Side-chain swaps in a nanobody directed at a prophage protein

The target was a prophage protein, or possibly one domain of it, with this sequence: MTEANLQRNNYEGLCLAPDSFANNIHDLLCAVVVLQMSDNDAIKRTGDEVLEFARCYAEAAAEKELSS

Its site lay mainly on helices and combined hydrophobic side chains with a cluster of acidic ones. The starting binder was a 125-residue nanobody: QVQLVESGGGSVQAGGSLRLSCAASGRTSNIFSMAWFRQAPGKERENVAVIGLRLGETYYAESVKGRFTISRDNAKNTVYLQMNSLKPEDTAVYYCAAWQLQIGPGGSISLEDYWGQGTQVTVSS

Backbone model:
């Protein structure tokens, strides 16, 4: 199980399996909200980058479901 | 566990140009943005420019728009700051910064920041 997850996980420690996806996307989006509220433009822009990462993670998880 | 190494600082006459470099090394996966900050004597450190490493979008402080350009090397975690039409007001220590997404056990997520030691830029009138 753990080794299979490591082989399928292209998102640097985030499992693509549906069981984990909901919790991971929740945590990513919570991080985005906090970052985008910052008065520091560098931190705010980092929030935009984390949001794009979350979108790509969701896309990868969806593609995995379609290819199985 | 990311190290940032700045280079390219120095002294120039007003109207001149300099190009700063910042190379990231170590465990560099999930670095999501890099930025340049500066701090002049007696002033607070201020953001100068930001580049997002996935989207490629940029941000500039109003005081440097049209004169400074942040860019990246796609093959490396290296960013550059091209500084043109330099003014004495641009004199400062310039710092490179990076933000990395850390993913812990159970999927916990935190954002870590890393900073270089800074490089002096001096613009003479």

Residues are numbered sequentially along each chain, without an antibody numbering scheme. All structures were predicted, and every effect reflects a computed assessment of the interface rather than a measurement. Each variant was built from and compared with the best design so far, called the template.

The first variant changed Leu111 to Tyr in CDR3 and underperformed in silico. Leucine had rested against target Leu35 and Thr46, whereas the variant could not be placed with confidence. The larger, more polar ring may have fitted that patch poorly.

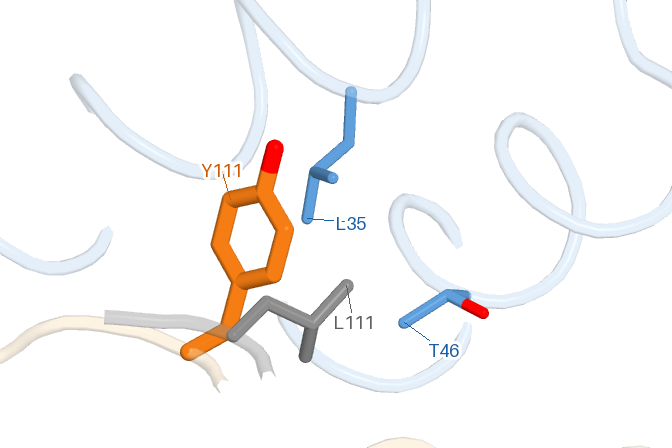
Leu111 to Tyr beside target Leu35 and Thr46, with the old side chain gray, the new one orange and target residues blue. Dashes in these pictures mark polar contacts in a single prediction; the text goes by what most predictions agree on, which may be fewer bonds.

Swapping Phe32 to Trp in CDR1 made the nanobody less likely to bind, by the model. Phenylalanine had touched target Glu49, Val50 and Phe53. No reliable pose emerged with tryptophan, which suggested limited room for its double ring.

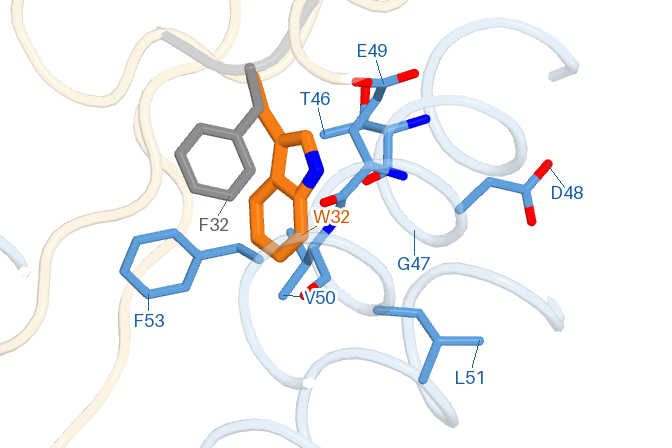
Phe32 to Trp, overlaid on the template's pose, near target Glu49, Val50 and Phe53.

A variant combining Ser33 to Tyr in CDR1 with Arg54 to Ile in CDR2 underperformed in silico. Serine had hydrogen-bonded to target Thr46, while arginine had met target Phe53 and made a backbone hydrogen bond to Glu49. The new pose was uncertain, and neither swap could be blamed alone.

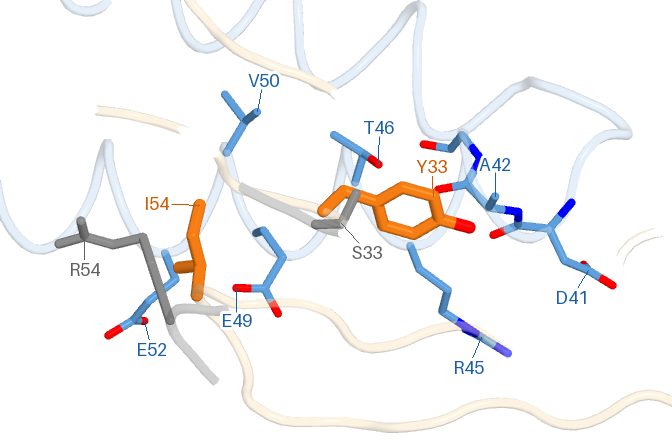
Ser33 to Tyr and Arg54 to Ile, overlaid on the template's pose, near target Thr46, Glu49 and Glu52.

Changing only Arg54 to Val gave a design that outperformed the template in silico. Valine kept the backbone hydrogen bond and lay against target Glu49 and Glu52 instead of Phe53, although binder Leu111 lost contact with target Thr46. Compact packing apparently served better here than a long, charged side chain. This variant became the template.

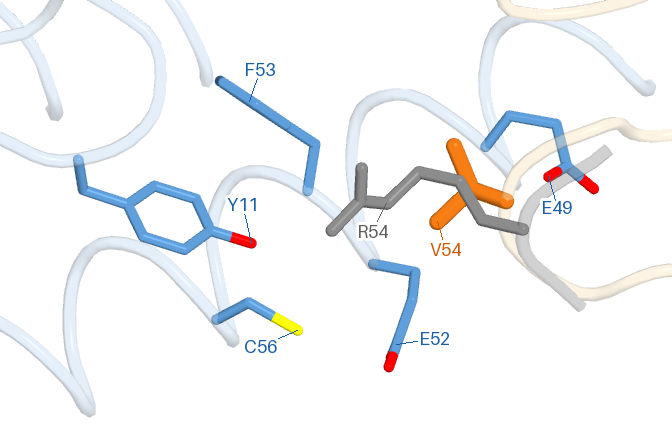
Arg54 to Val with target Glu49, Glu52 and Phe53.

With Ser33 to Ile, binding was far less likely, by the model. Isoleucine lacks the hydroxyl that had bonded to target Thr46, and no dependable pose was found. Its branched bulk may have crowded a close approach to the helix.

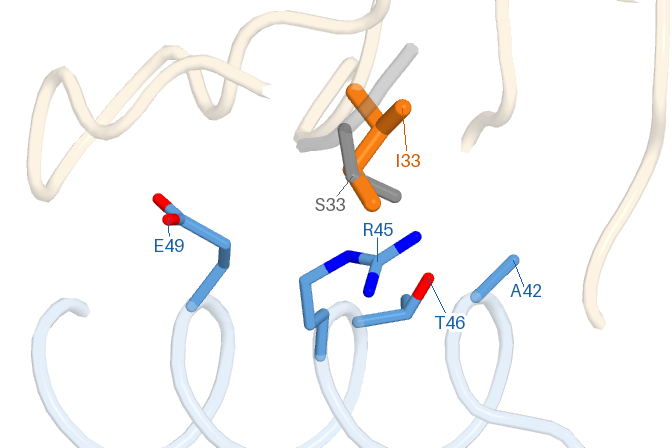
Ser33 to Ile with target Ala42, Arg45, Thr46 and Glu49.

The CDR2 swap Leu53 to Pro underperformed by a wide margin in silico. Leucine had only grazed target Glu49, so lost packing hardly explained the result, and the variant had no trustworthy pose. Proline restricts the backbone and may have distorted the loop.

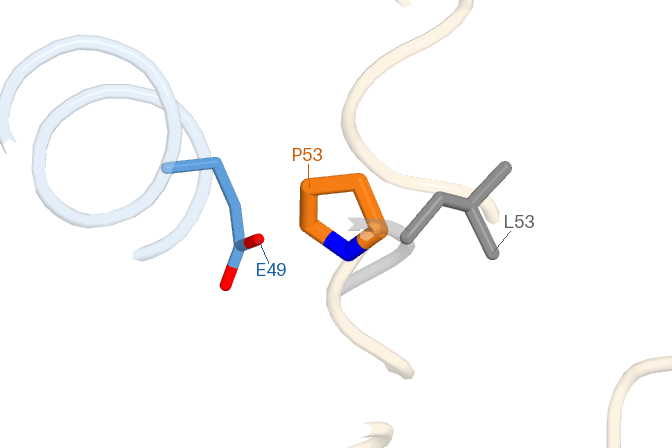
Leu53 to Pro, overlaid on the template's pose, beside target Glu49.

Further along CDR2, Leu55 to His left the design far less likely to bind, by the model. Leucine had lain against target Asp48, Glu49 and Glu52, with a backbone hydrogen bond to Glu49. The variant could not be positioned reliably, perhaps because a rigid ring adapted poorly to this surface.

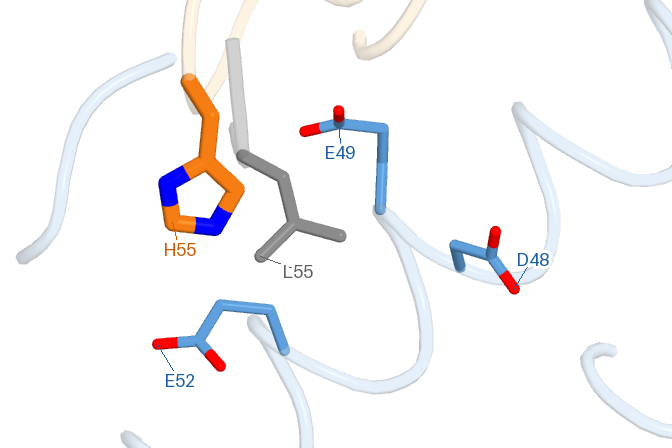
Leu55 to His with target Asp48, Glu49 and Glu52.

The variant carrying Ser33 to Gly underperformed in silico. It lacked the side chain that had touched and hydrogen-bonded to target Thr46, and its placement was uncertain. Lost packing or added loop flexibility could have been responsible.

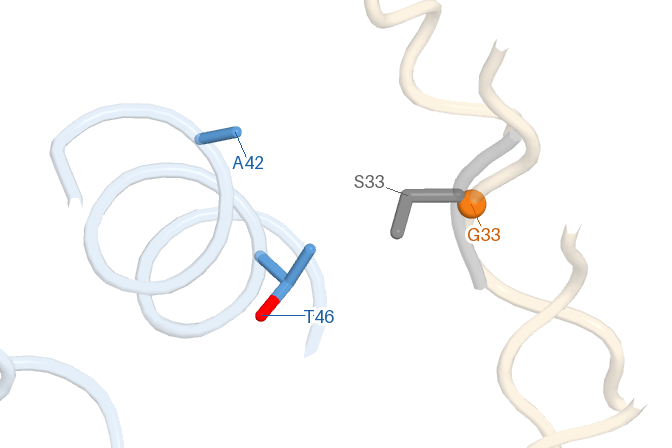
Ser33 to Gly with target Ala42 and Thr46.

Two CDR3 swaps, Leu101 to Val and Asp113 to Glu, together performed about as well as the template in silico. The pose shifted, and leucine's contact with target Val50 gave way to glancing contacts with Leu35, Thr46 and Val50. Glutamate brushed target Ile43, whereas aspartate had lacked a steady partner. Neither swap was kept.

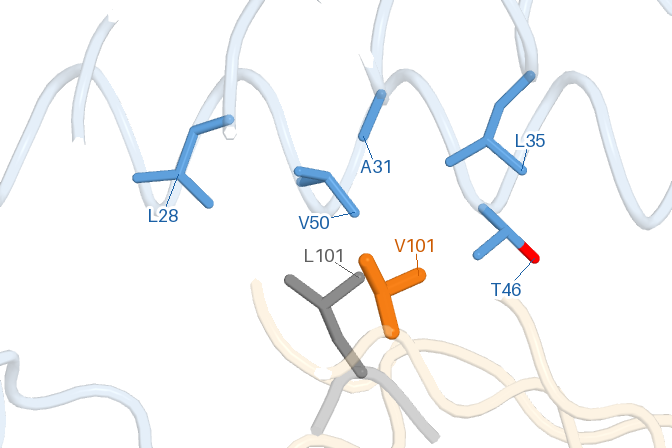
Leu101 to Val with target Leu28, Leu35, Thr46 and Val50.

Pairing Ser33 to Ala with Ile103 to Val in CDR3 left binding about as likely, by the model. Alanine still touched target Thr46, without the hydrogen bond, and valine still met target Leu14. Other contacts rearranged, with binder Phe37 and Trp99 both leaving target Ala42. Small size at binder position 33 may therefore have mattered more than the hydroxyl, although alanine was not tested alone. The template was unchanged.

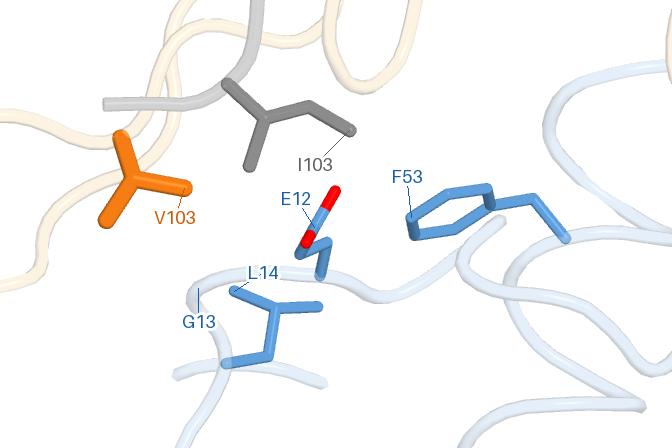
Ile103 to Val with target Glu12, Gly13 and Leu14.

Next, Phe32 to Leu outperformed the template by a wide margin in silico. The ring had contacted target Val50 and Phe53 in this template, whereas leucine met Glu49 and Val50. Binder Leu53 also gained a backbone hydrogen bond to target Glu49, suggesting that a smaller hydrophobic residue in CDR1 let CDR2 settle against the helix. The swap was carried forward.

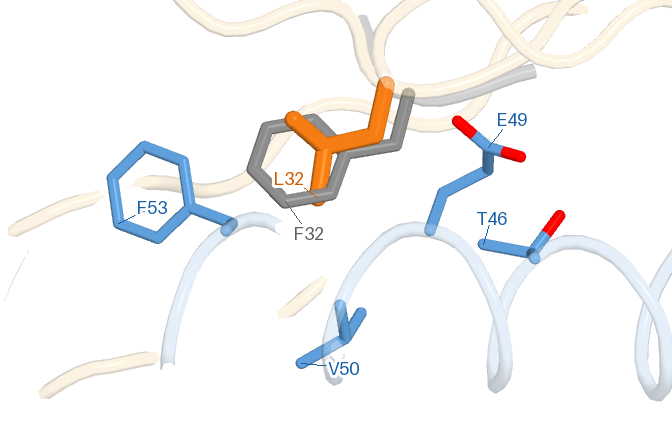
Phe32 to Leu with target Thr46, Glu49, Val50 and Phe53.

On this template, Ser33 to Glu made binding far less likely, by the model. Glutamate still hydrogen-bonded to target Thr46 and also touched Glu49, but the pose moved. Binder Phe37 and Val50 lost target Ala42, and binder Leu32 lost target Glu49. A longer, negative side chain beside an acidic helix may have displaced the nanobody.

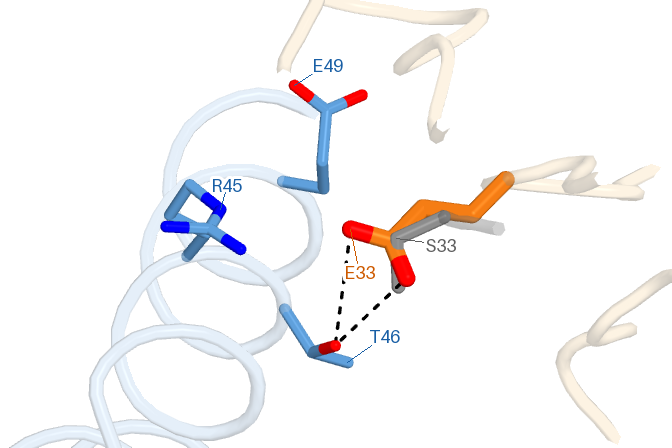
Ser33 to Glu with target Arg45, Thr46 and Glu49.

The swap Leu32 to Tyr greatly underperformed in silico. Tyrosine retained target Glu49 and Val50 and added Phe53. However, binder Asn30 lost its hydrogen bond to the backbone of target Glu12, and binder Ile109 lost target Leu14. The ring seemed to gain local contact at the expense of the wider fit, consistent with the other aromatic residues tried here.

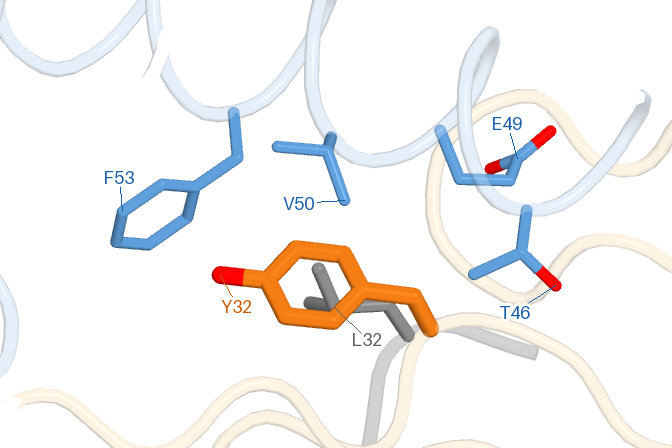
Leu32 to Tyr with target Glu49, Val50 and Phe53.

Together, Leu55 to Gln in CDR2 and Ile109 to Leu in CDR3 made the design more likely to bind, by the model. Glutamine kept the backbone bond to target Glu49 and the packing against Glu49 and Glu52, adding hydrogen bonds to Glu49 and the backbone of Asp48. Leucine met the same target residues as isoleucine (Leu14, Asn24, Asp27 and Leu28), while binder Leu32 lost target Glu49. The added bonds were a plausible cause, but neither swap was isolated. Both entered the template.

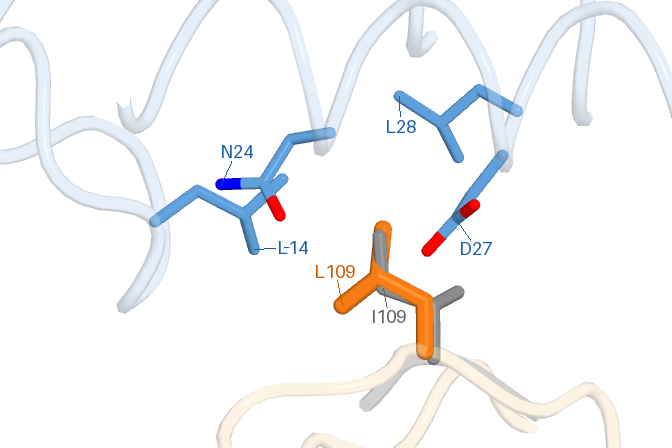
Ile109 to Leu with target Leu14, Asn24, Asp27 and Leu28.

A further swap, Gln55 to Arg, roughly matched the template in silico. Salt bridges with target Asp48 and Glu49 replaced glutamine's side-chain hydrogen bonds, and binder Leu109 gained a backbone hydrogen bond to target Asp27. The acidic patch appeared to accept a neutral or a charged donor about equally. Glutamine was retained.

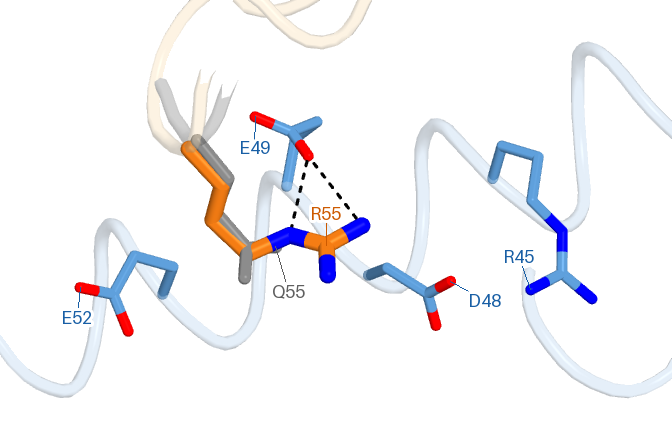
Gln55 to Arg with target Asp48, Glu49 and Glu52.

When Ser33 to Gly was tried on the current template, it underperformed heavily in silico. Serine's hydrogen bond and packing with target Thr46 dwindled to a faint touch, and binder Ile103 lost target Gly13. New contacts from binder Val54 and Leu109 apparently did not compensate.

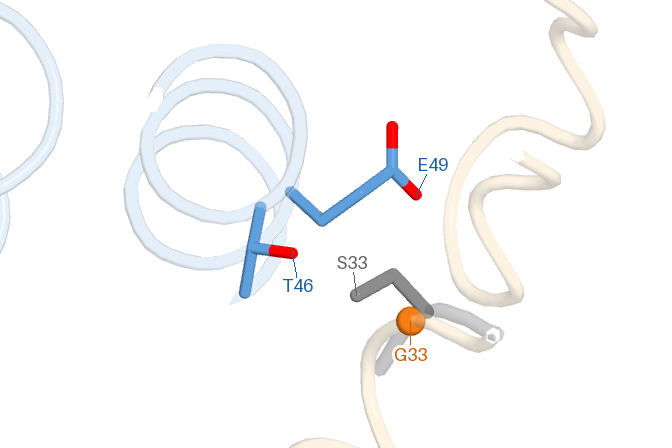
Ser33 to Gly with target Thr46 and Glu49.

With Leu53 to Phe, the nanobody was about as likely to bind as before, by the model. The backbone hydrogen bond to target Glu49 persisted, suggesting that this position contributed mainly through its main chain. Binder Val54 gained contact with target Phe53, while binder Ser33 lost its packing against target Thr46. Leucine stayed.

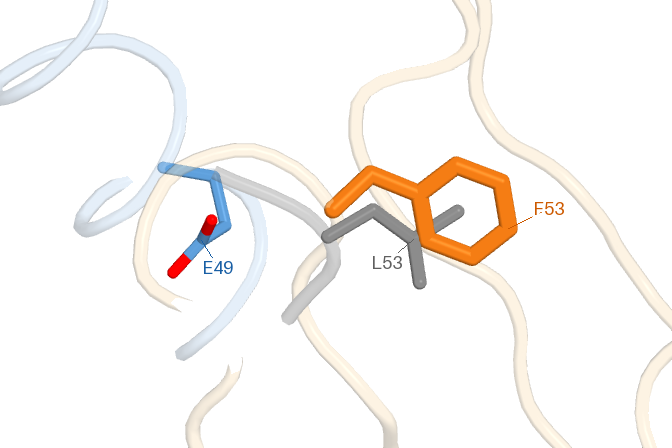
Leu53 to Phe beside target Glu49.

Combining Leu32 to Ile with Gly52 to Ser in CDR2 made binding far less likely, by the model. Isoleucine touched target Thr46 and Glu49 as well as Val50, and serine hydrogen-bonded to Glu49, which glycine had scarcely reached. Binder Ser33 lost its packing against target Thr46. Crowding was possible, but the contacts did not clearly explain the decline or single out either swap. Neither was kept.

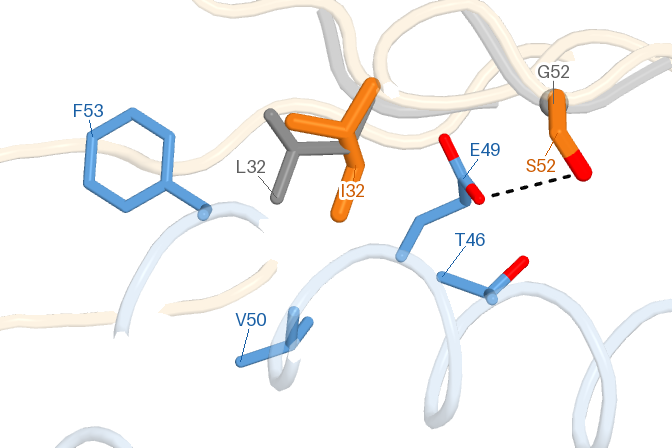
Leu32 to Ile and Gly52 to Ser with target Thr46, Glu49, Val50 and Phe53.

The best design overall carried Phe32 to Leu, Arg54 to Val, Leu55 to Gln and Ile109 to Leu. It far outperformed the starting nanobody in silico, and its interface was predicted with confidence. Its sequence was: QVQLVESGGGSVQAGGSLRLSCAASGRTSNILSMAWFRQAPGKERENVAVIGLVQGETYYAESVKGRFTISRDNAKNTVYLQMNSLKPEDTAVYYCAAWQLQIGPGGSLSLEDYWGQGTQVTVSS

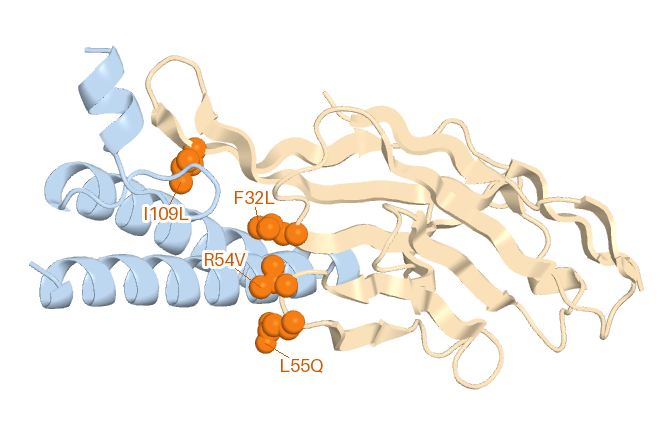
The final complex, with the target pale blue, the binder pale orange and side chains that differ from the start as orange spheres.

Overall, the predictions favored a close fit to the target helix bearing Thr46, Glu49 and Val50. In CDR1, this meant leucine at position 32 against target Val50 and a small side chain at 33 against target Thr46, either serine or possibly alanine. In CDR2, they favored backbone hydrogen bonds from positions 53 to 55 to target Glu49, a compact valine at 54, and a flexible donor such as glutamine or arginine at 55.

Hydrophobic residues completed the modelled interface, with binder Phe37, Val50 and Trp99 on target Ala42, and binder Leu101, Ile103, Leu109 and Leu111 spread across target Leu14, Leu28, Leu35 and Phe53. In the binder, the predictions disfavored aromatic rings at 32, glycine or larger side chains at 33, proline at 53, histidine at 55, tyrosine at 111, and the pairing of Ile32 with Ser52.